The target is the 4Fe-4S domain-containing protein from Caldimicrobium thiodismutans.

Target sequence: MKEKNFFLSLNKEALSERIKLEPAYCHIAKGCYLAEISFSDNLSSLLPYLKPQVKALYYEPENLLIFKWKRGDKFYKVSLKGETLKFGTVSDREEAREVFFELFDYLKELSLKFEIIEPDYKPVKRPQALIIYKYLPKTNCKECGEMTCLALAAKISMGEAEPENCPHLTEESLNELRSLLE

Starting minibinder: GGHKITEKELRELIKELKKRFNLGDIKDRLLFFAFQEFLDYTRDELEDILSGITEEEMRAYVREKIKPIQ

Folding the sequences together gives this model.
């Protein structure tokens, strides 16, 4: 199994030093970040085996899996696409490292037992980007870091951004978007 | 319109959308993937939404949608 040998060759402590933190919009006064780390190889073939083992929020077979990850009393939104793992929100680098170690160990363990896991190719969908777009201000101000509001809507629909990333939402629109996304 | 857009209709619509939003540099397969959500709308509903969308907006949307499969 290509993925098994891949994870066995990796040093998770060394990899954790390459975690990138990007500011995220949160209601929390302290730091709030999205963590990102890229592996040296594409992990899309892992996704059908990972999907039945997690609580998927969005799933395009062999392309993108977004799922909830519980650590203690906190839930993290995790996305795995190509070679890139993203997760959040974390308050600092130490929390990011701890979550990464759990995710890494889990993926490594999973790769060791692919032969006993029945892969799942059934998609799981989120609200469509055009529905989300209706609630965005459409000013294309770029303050969320996206080129356009429609691009932000696309990211939100794929679980790669949150409604709170837009600093100009009314409370009503934010609450409606949260309801759509659950 | 009255019926939701079918996959056959979407493939034809892509030809129009490529001209309308200057997407000719992007392969039809990738656009078909990016526009999967259009299947949940009637032609009239989709046009109402698209009428306010610029070329730059649509190109940025498409690029975000196709990142996973490039």

Every structure and outcome here is a computed prediction, not a laboratory measurement.

## Candidate 1

Should D40Y+A60N+E64G go into the next round of design?

Result: No; it is predicted to undermine binding severely.

In the starting binder, D40 in helix 2 hydrogen-bonds to target Q128. In helix 4, A60 grazes target M147, and E64 rests against target A151 and K155. The variant finds no reliable placement. Glycine may destabilise helix 4, but no swap is tested alone. The start remains the running best.

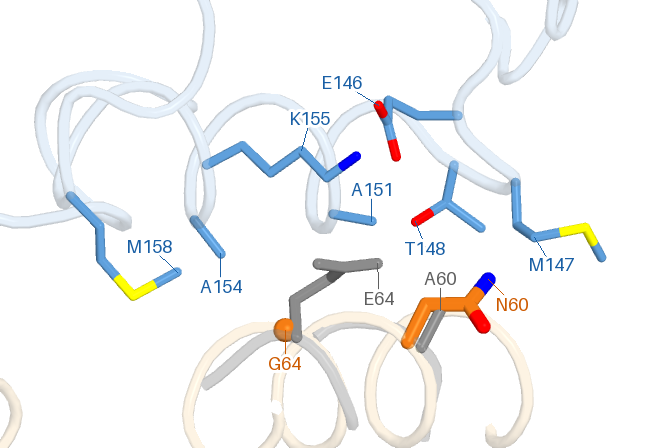
E64G and A60N overlaid on the earlier pose near target M147, A151 and K155, with old side chains gray, new ones orange and target residues blue. The close-ups each come from a single predicted structure, whose polar contacts are dashed; the text goes by what most predictions agree on, which may be fewer bonds.

## Candidate 2

How would you characterise the effect of K65M+P68Y+I69V?

Result: Predicted binding improves.

At the end of helix 4, M65 gives up lysine's hydrogen bond to target S157 and nestles among R126, A154 and M158. In the binder's tail, P68 touches only target K81, whereas Y68 reaches target L34, K77 and F87 and hydrogen-bonds to S79 and E160. V69 moves from target N63 to L64. The added nonpolar contact probably helps, and all three swaps carry forward.

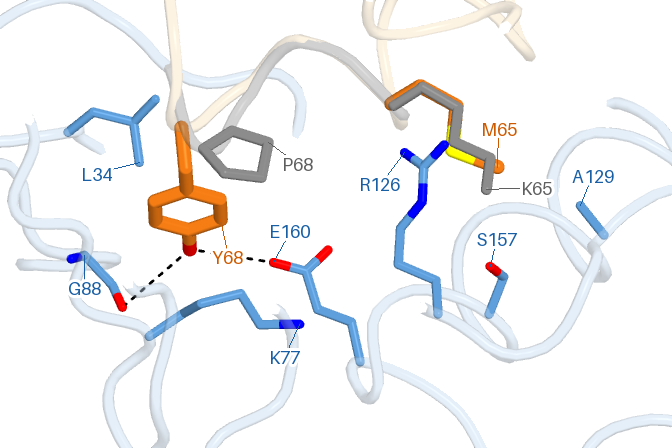
P68Y and K65M near target L34, K77, R126 and E160, with the old binder overlaid on the new pose.

## Candidate 3

Does Y61R+R63N+Y68W retain, exceed or fall short of the running best's binding?

Result: It falls far short in the prediction.

Binder Y61 covers target A129, L150 and A154, a nonpolar patch likely to suit arginine poorly. Binder R63 leans on target Y25, and tryptophan may overfill the site of binder Y68. With no dependable pose to inspect, the cause stays uncertain. The swaps are dropped.

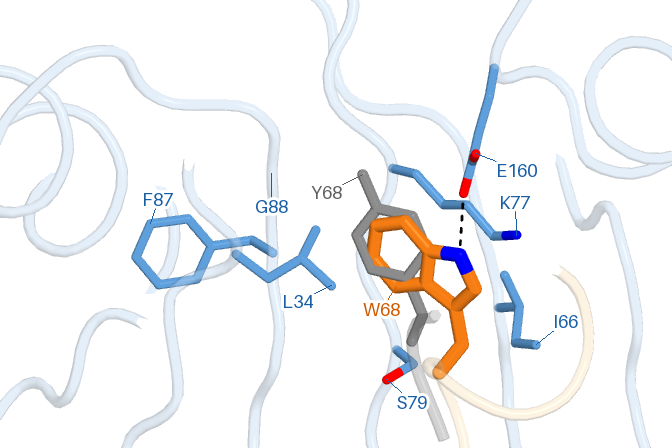
Y68W among target L34, K77, F87 and E160.

## Candidate 4

In the model, does Y41F+Y61F+Y68F tighten or loosen the complex?

Result: It tightens the modelled complex.

Each swap removes a hydroxyl. Binder F41, in a loop, loses a hydrogen bond to target Q128 but adds I131 to its L130 contact. Binder F61 keeps the same neighbours, and F68 trades target E160 for G88. Plain rings may suit these largely nonpolar sites, though the credit cannot be divided. This becomes the running best.

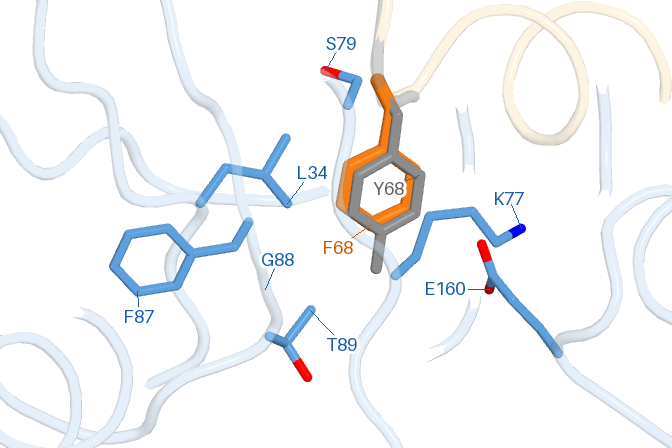
Y68F beside target L34, F87, G88 and E160.

## Candidate 5

Should A60M+Q70W go into the next round?

Result: Yes; it is predicted to boost binding.

Binder A60 only brushes target A151, while the longer M60 reaches M147. At the binder's tip, Q70 offers a backbone hydrogen bond to target K86. W70 instead lies across target strand residues S79, K81, T84 and K86, with a backbone bond to K81. Both swaps appear to cover unused surface, and both are kept.

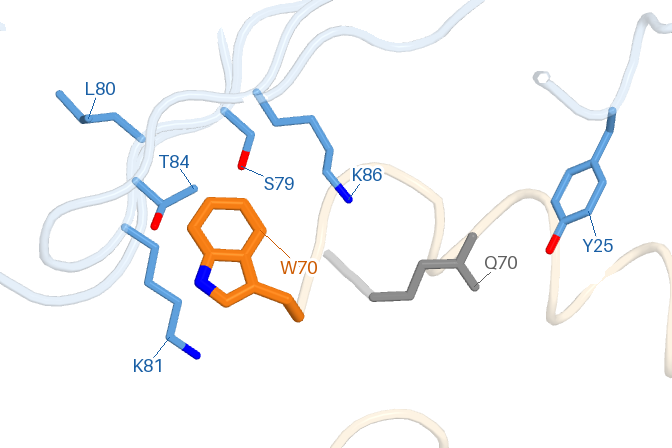
Q70W next to target S79, K81, T84 and K86.

## Candidate 6

What is the binding outcome of A34L+Q36Y+F38Y?

Result: Predicted binding is greatly impaired.

All three sit in the binder's helix 2. Neither L34 nor Y36 holds a lasting contact, so the bond from Q36 to target Y58 disappears. Binder Y38 keeps target L130 and adds a hydrogen bond to its backbone, but the pose moves and binder F33 loses target Y58 and R126. The extra bulk may dislodge the helix. None is kept.

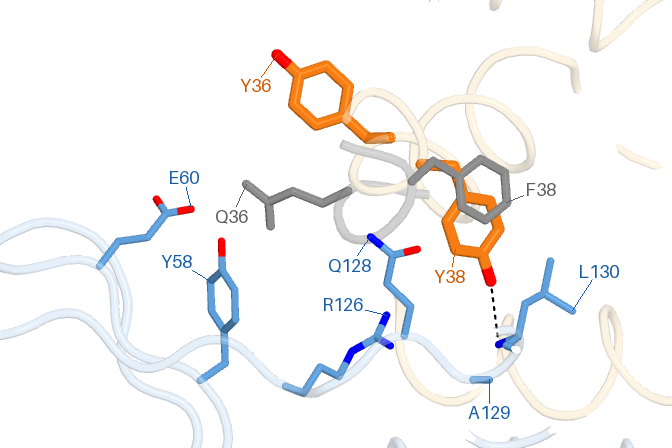
F38Y and Q36Y with target Y58, Q128 and L130.

## Candidate 7

Does I53W match, exceed or fall short of the running best?

Result: Its predicted binding falls well short.

Binder I53, in the loop before helix 4, fits against target Y133 and L150. Tryptophan keeps L150 but exchanges Y133 for L130, and the binder shifts, again costing F33 its contacts with target Y58 and R126. The ring seems too large here, so isoleucine stays.

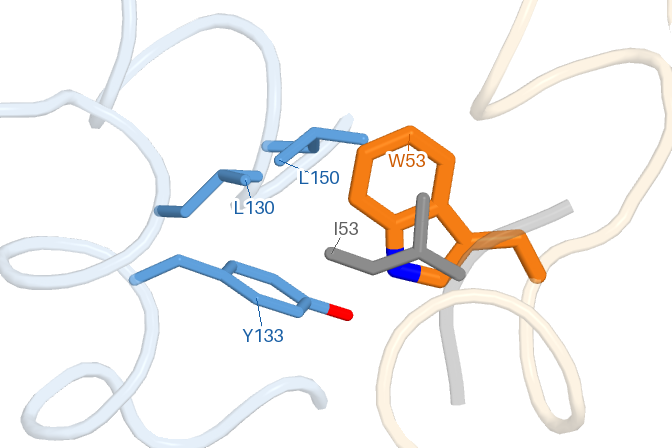
I53W beside target L130, Y133 and L150.

## Candidate 8

Does I49F+R63S+E64K tighten or loosen the modelled complex?

Result: It loosens the modelled complex.

In the binder's helix 3, F49 extends from target L130 to Y133 and L150. Binder S63 leaves target Y25 to hydrogen-bond with H27. Binder K64 turns a repulsion from target E146 into a salt bridge, but sits near the positive K155. The pose slides and binder F33 loses the same contacts, perhaps outweighing these local gains. The running best stands.

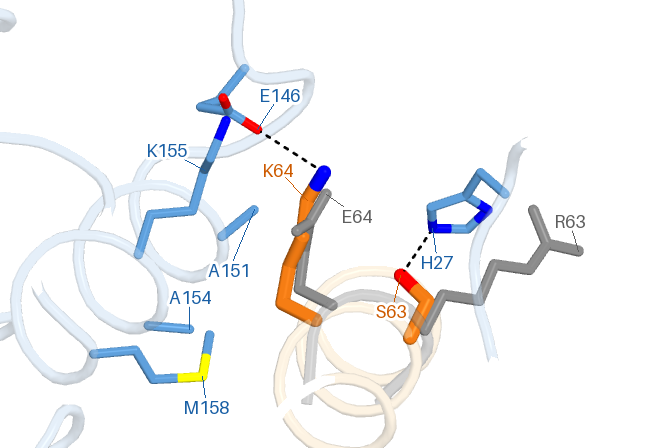
E64K and R63S near target H27, E146 and K155, with the old binder overlaid on the new pose.

## Candidate 9

Should Q36D go into the next round?

Result: Yes; it is expected to strengthen binding.

Binder Q36 hydrogen-bonds to target Y58, whereas the shorter D36 rests on Y59. Binder F33 also switches to Y59, and binder R29 gains a salt bridge with target E62. The benefit plausibly comes from helix 2 settling differently, since the aspartate forms no salt bridge itself. D36 joins the running best.

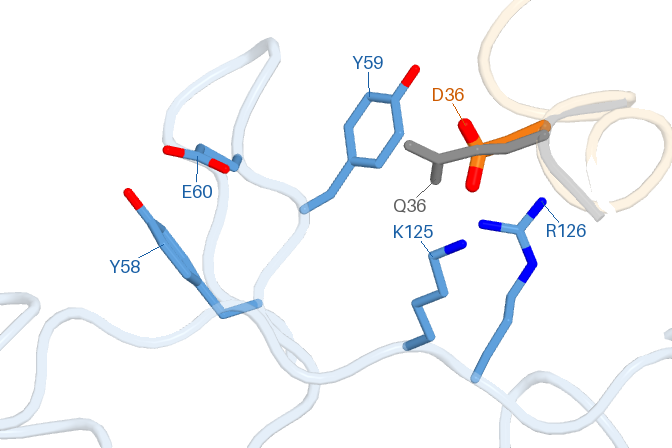
Q36D near target Y58, Y59 and R126.

## Candidate 10

How would you characterise the effect of D36Q+K67Y+W70Q?

Result: Predicted binding is badly impaired.

Binder Q36 returns to target Y58, and the bridge from binder R29 to target E62 vanishes. Binder Q70 surrenders tryptophan's broad contact with the target strands. Binder Y67 still touches target L34, but replaces lysine's salt bridge to E160 with a hydrogen bond to E22. All three losses may contribute, and the swaps are discarded.

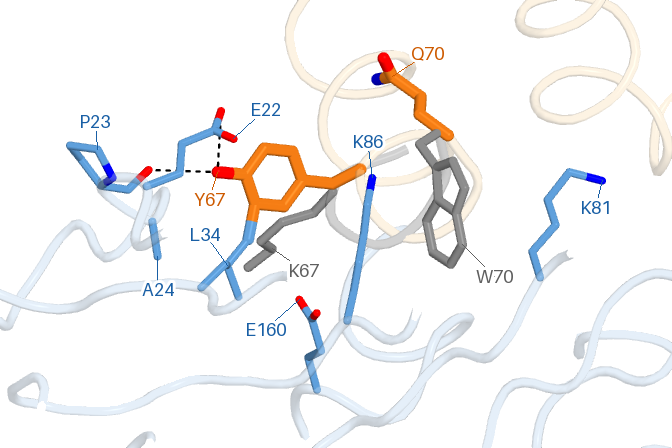
K67Y and W70Q with target E22, L34, K81, K86 and E160.

## Candidate 11

Does A34P retain, exceed or fall short of the running best's binding?

Result: It is predicted to fall far short.

The backbone of binder A34 hydrogen-bonds to target R126, which proline only skims. Binder D36 and E37 gain salt bridges to R126, but binder R29 loses target E62. Proline cannot donate a helical hydrogen bond and probably distorts helix 2. Alanine stays.

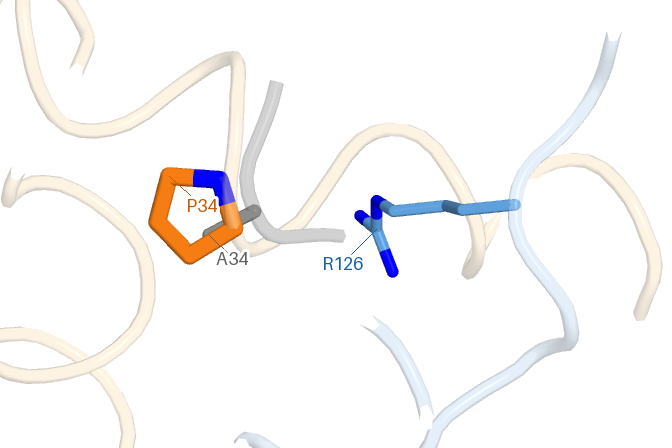
A34P next to target R126.

## Candidate 12

In the model, does F68Y tighten or loosen the complex?

Result: Neither; predicted binding is essentially unchanged.

The binder's ring still sits among target L34, K77, F87 and G88, regaining a hydrogen bond to E160 while losing K86. The hydroxyl seems dispensable, which suggests that candidate 4 owed more to position 41 or 61. The running best keeps F68.

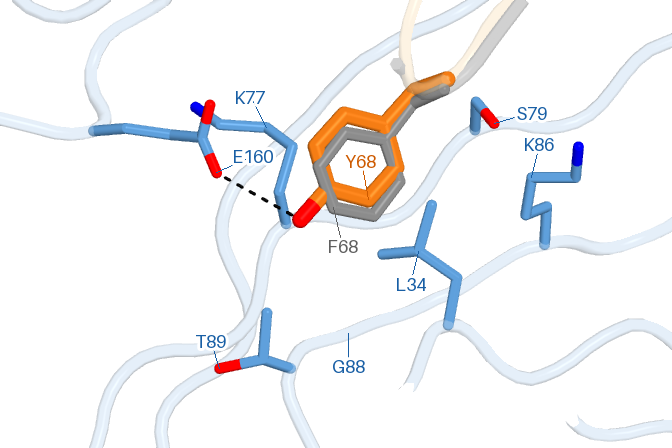
F68Y among target L34, K77, K86 and E160.

## Candidate 13

Should E37A+E57A+K67N go into the next round?

Result: No; it is predicted to weaken binding sharply.

Binder E37 hydrogen-bonds to the backbone of target A129 and L130, at the start of a helix, where exposed amides welcome a carboxylate. Binder E57 bonds to target N140, and K67 pairs with target E160. The variant has no trustworthy pose, plausibly because these polar anchors go together. All three original residues stay.

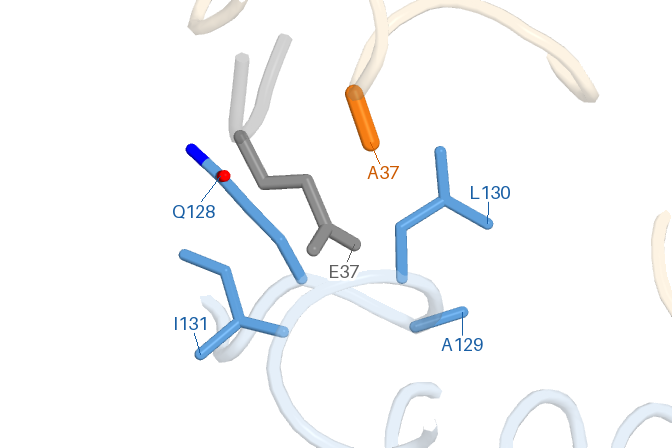
E37A beside target Q128, A129, L130 and I131.

## Candidate 14

What is the binding outcome of F33Q+A34F+E57L?

Result: Predicted binding is severely impaired.

Binder F33 sits among target Y59, L64, R126 and M158, a site glutamine probably fills poorly. Phenylalanine at binder position 34 may crowd target R126, and binder L57 cannot reproduce glutamate's bond to target N140. No convincing pose emerges to separate these explanations, and nothing carries forward.

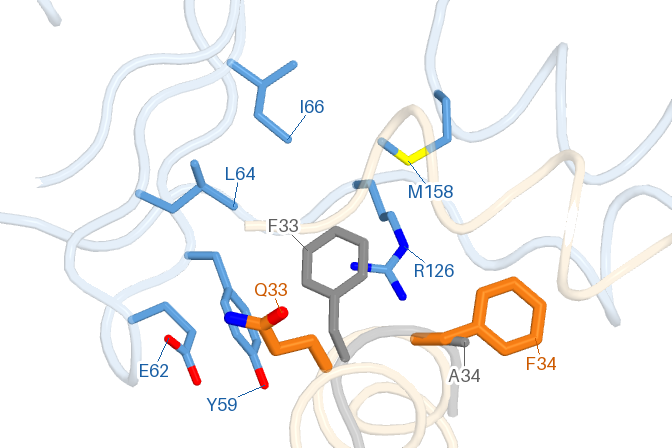
F33Q and A34F overlaid on the earlier pose near target Y59, L64, R126 and M158.

## Candidate 15

Does I49F+E64D+F68Y match, exceed or fall short of the running best?

Result: Its predicted binding falls a long way short.

Binder F49 again spreads onto target Y133 and L150, and D64 forms a salt bridge with target K155. Binder Y68 bonds to target G88 and E160 but leaves K86 and F87. Elsewhere, binder R29 loses target E62 and F33 loses Y59. F68Y alone is neutral, so suspicion falls on the other two swaps, though the contacts do not settle which. None is kept.

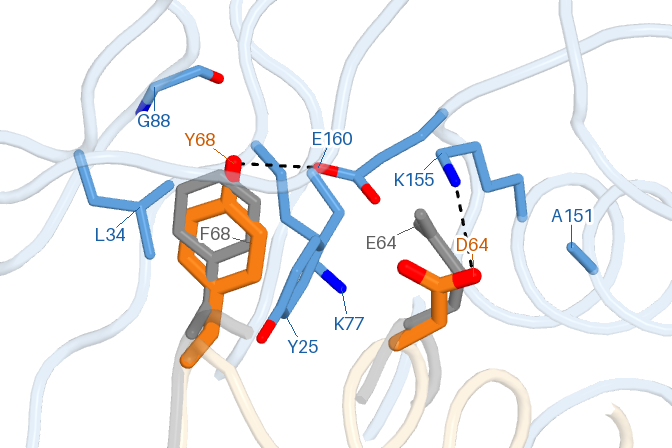
F68Y and E64D with target L34, G88, K155 and E160.

## What the target wants

The best design overall is candidate 9, predicted to bind far better than the start. It carries Q36D+Y41F+A60M+Y61F+K65M+P68F+I69V+Q70W.

Final sequence: GGHKITEKELRELIKELKKRFNLGDIKDRLLFFAFDEFLDFTRDELEDILSGITEEEMRMFVREMIKFVW

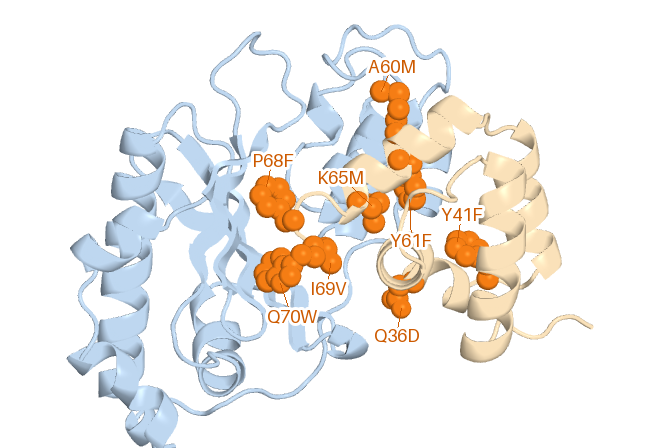
The final complex, with the target pale blue, the binder pale orange and side chains that differ from the start as orange spheres.

The predictions favor nonpolar cover for the target's helices: binder F38, F41 and I49 on target L130, I53 on Y133 and L150, F61 on A129, L150 and A154, and methionines 60 and 65 on M147 and M158. They also favor an aromatic tail against the target's strands, with phenylalanine or tyrosine at 68 and tryptophan at 70.

In helix 2, the favored arrangement has binder F33 against target Y59 and L64, alanine at 34 and aspartate at 36. The polar anchors are binder R29 to target E62, E37 to the A129 and L130 backbone, E57 to N140, and K67 to E160, though none is tested alone.

The clearest swaps to avoid are proline at 34 and tryptophan at 53. Bulk at 34 or 49, arginine at 61 and replacements for E64 also accompany weaker predicted binding, but only in combinations. A new salt bridge is no guarantee of a predicted gain when helix 2 loses its other contacts.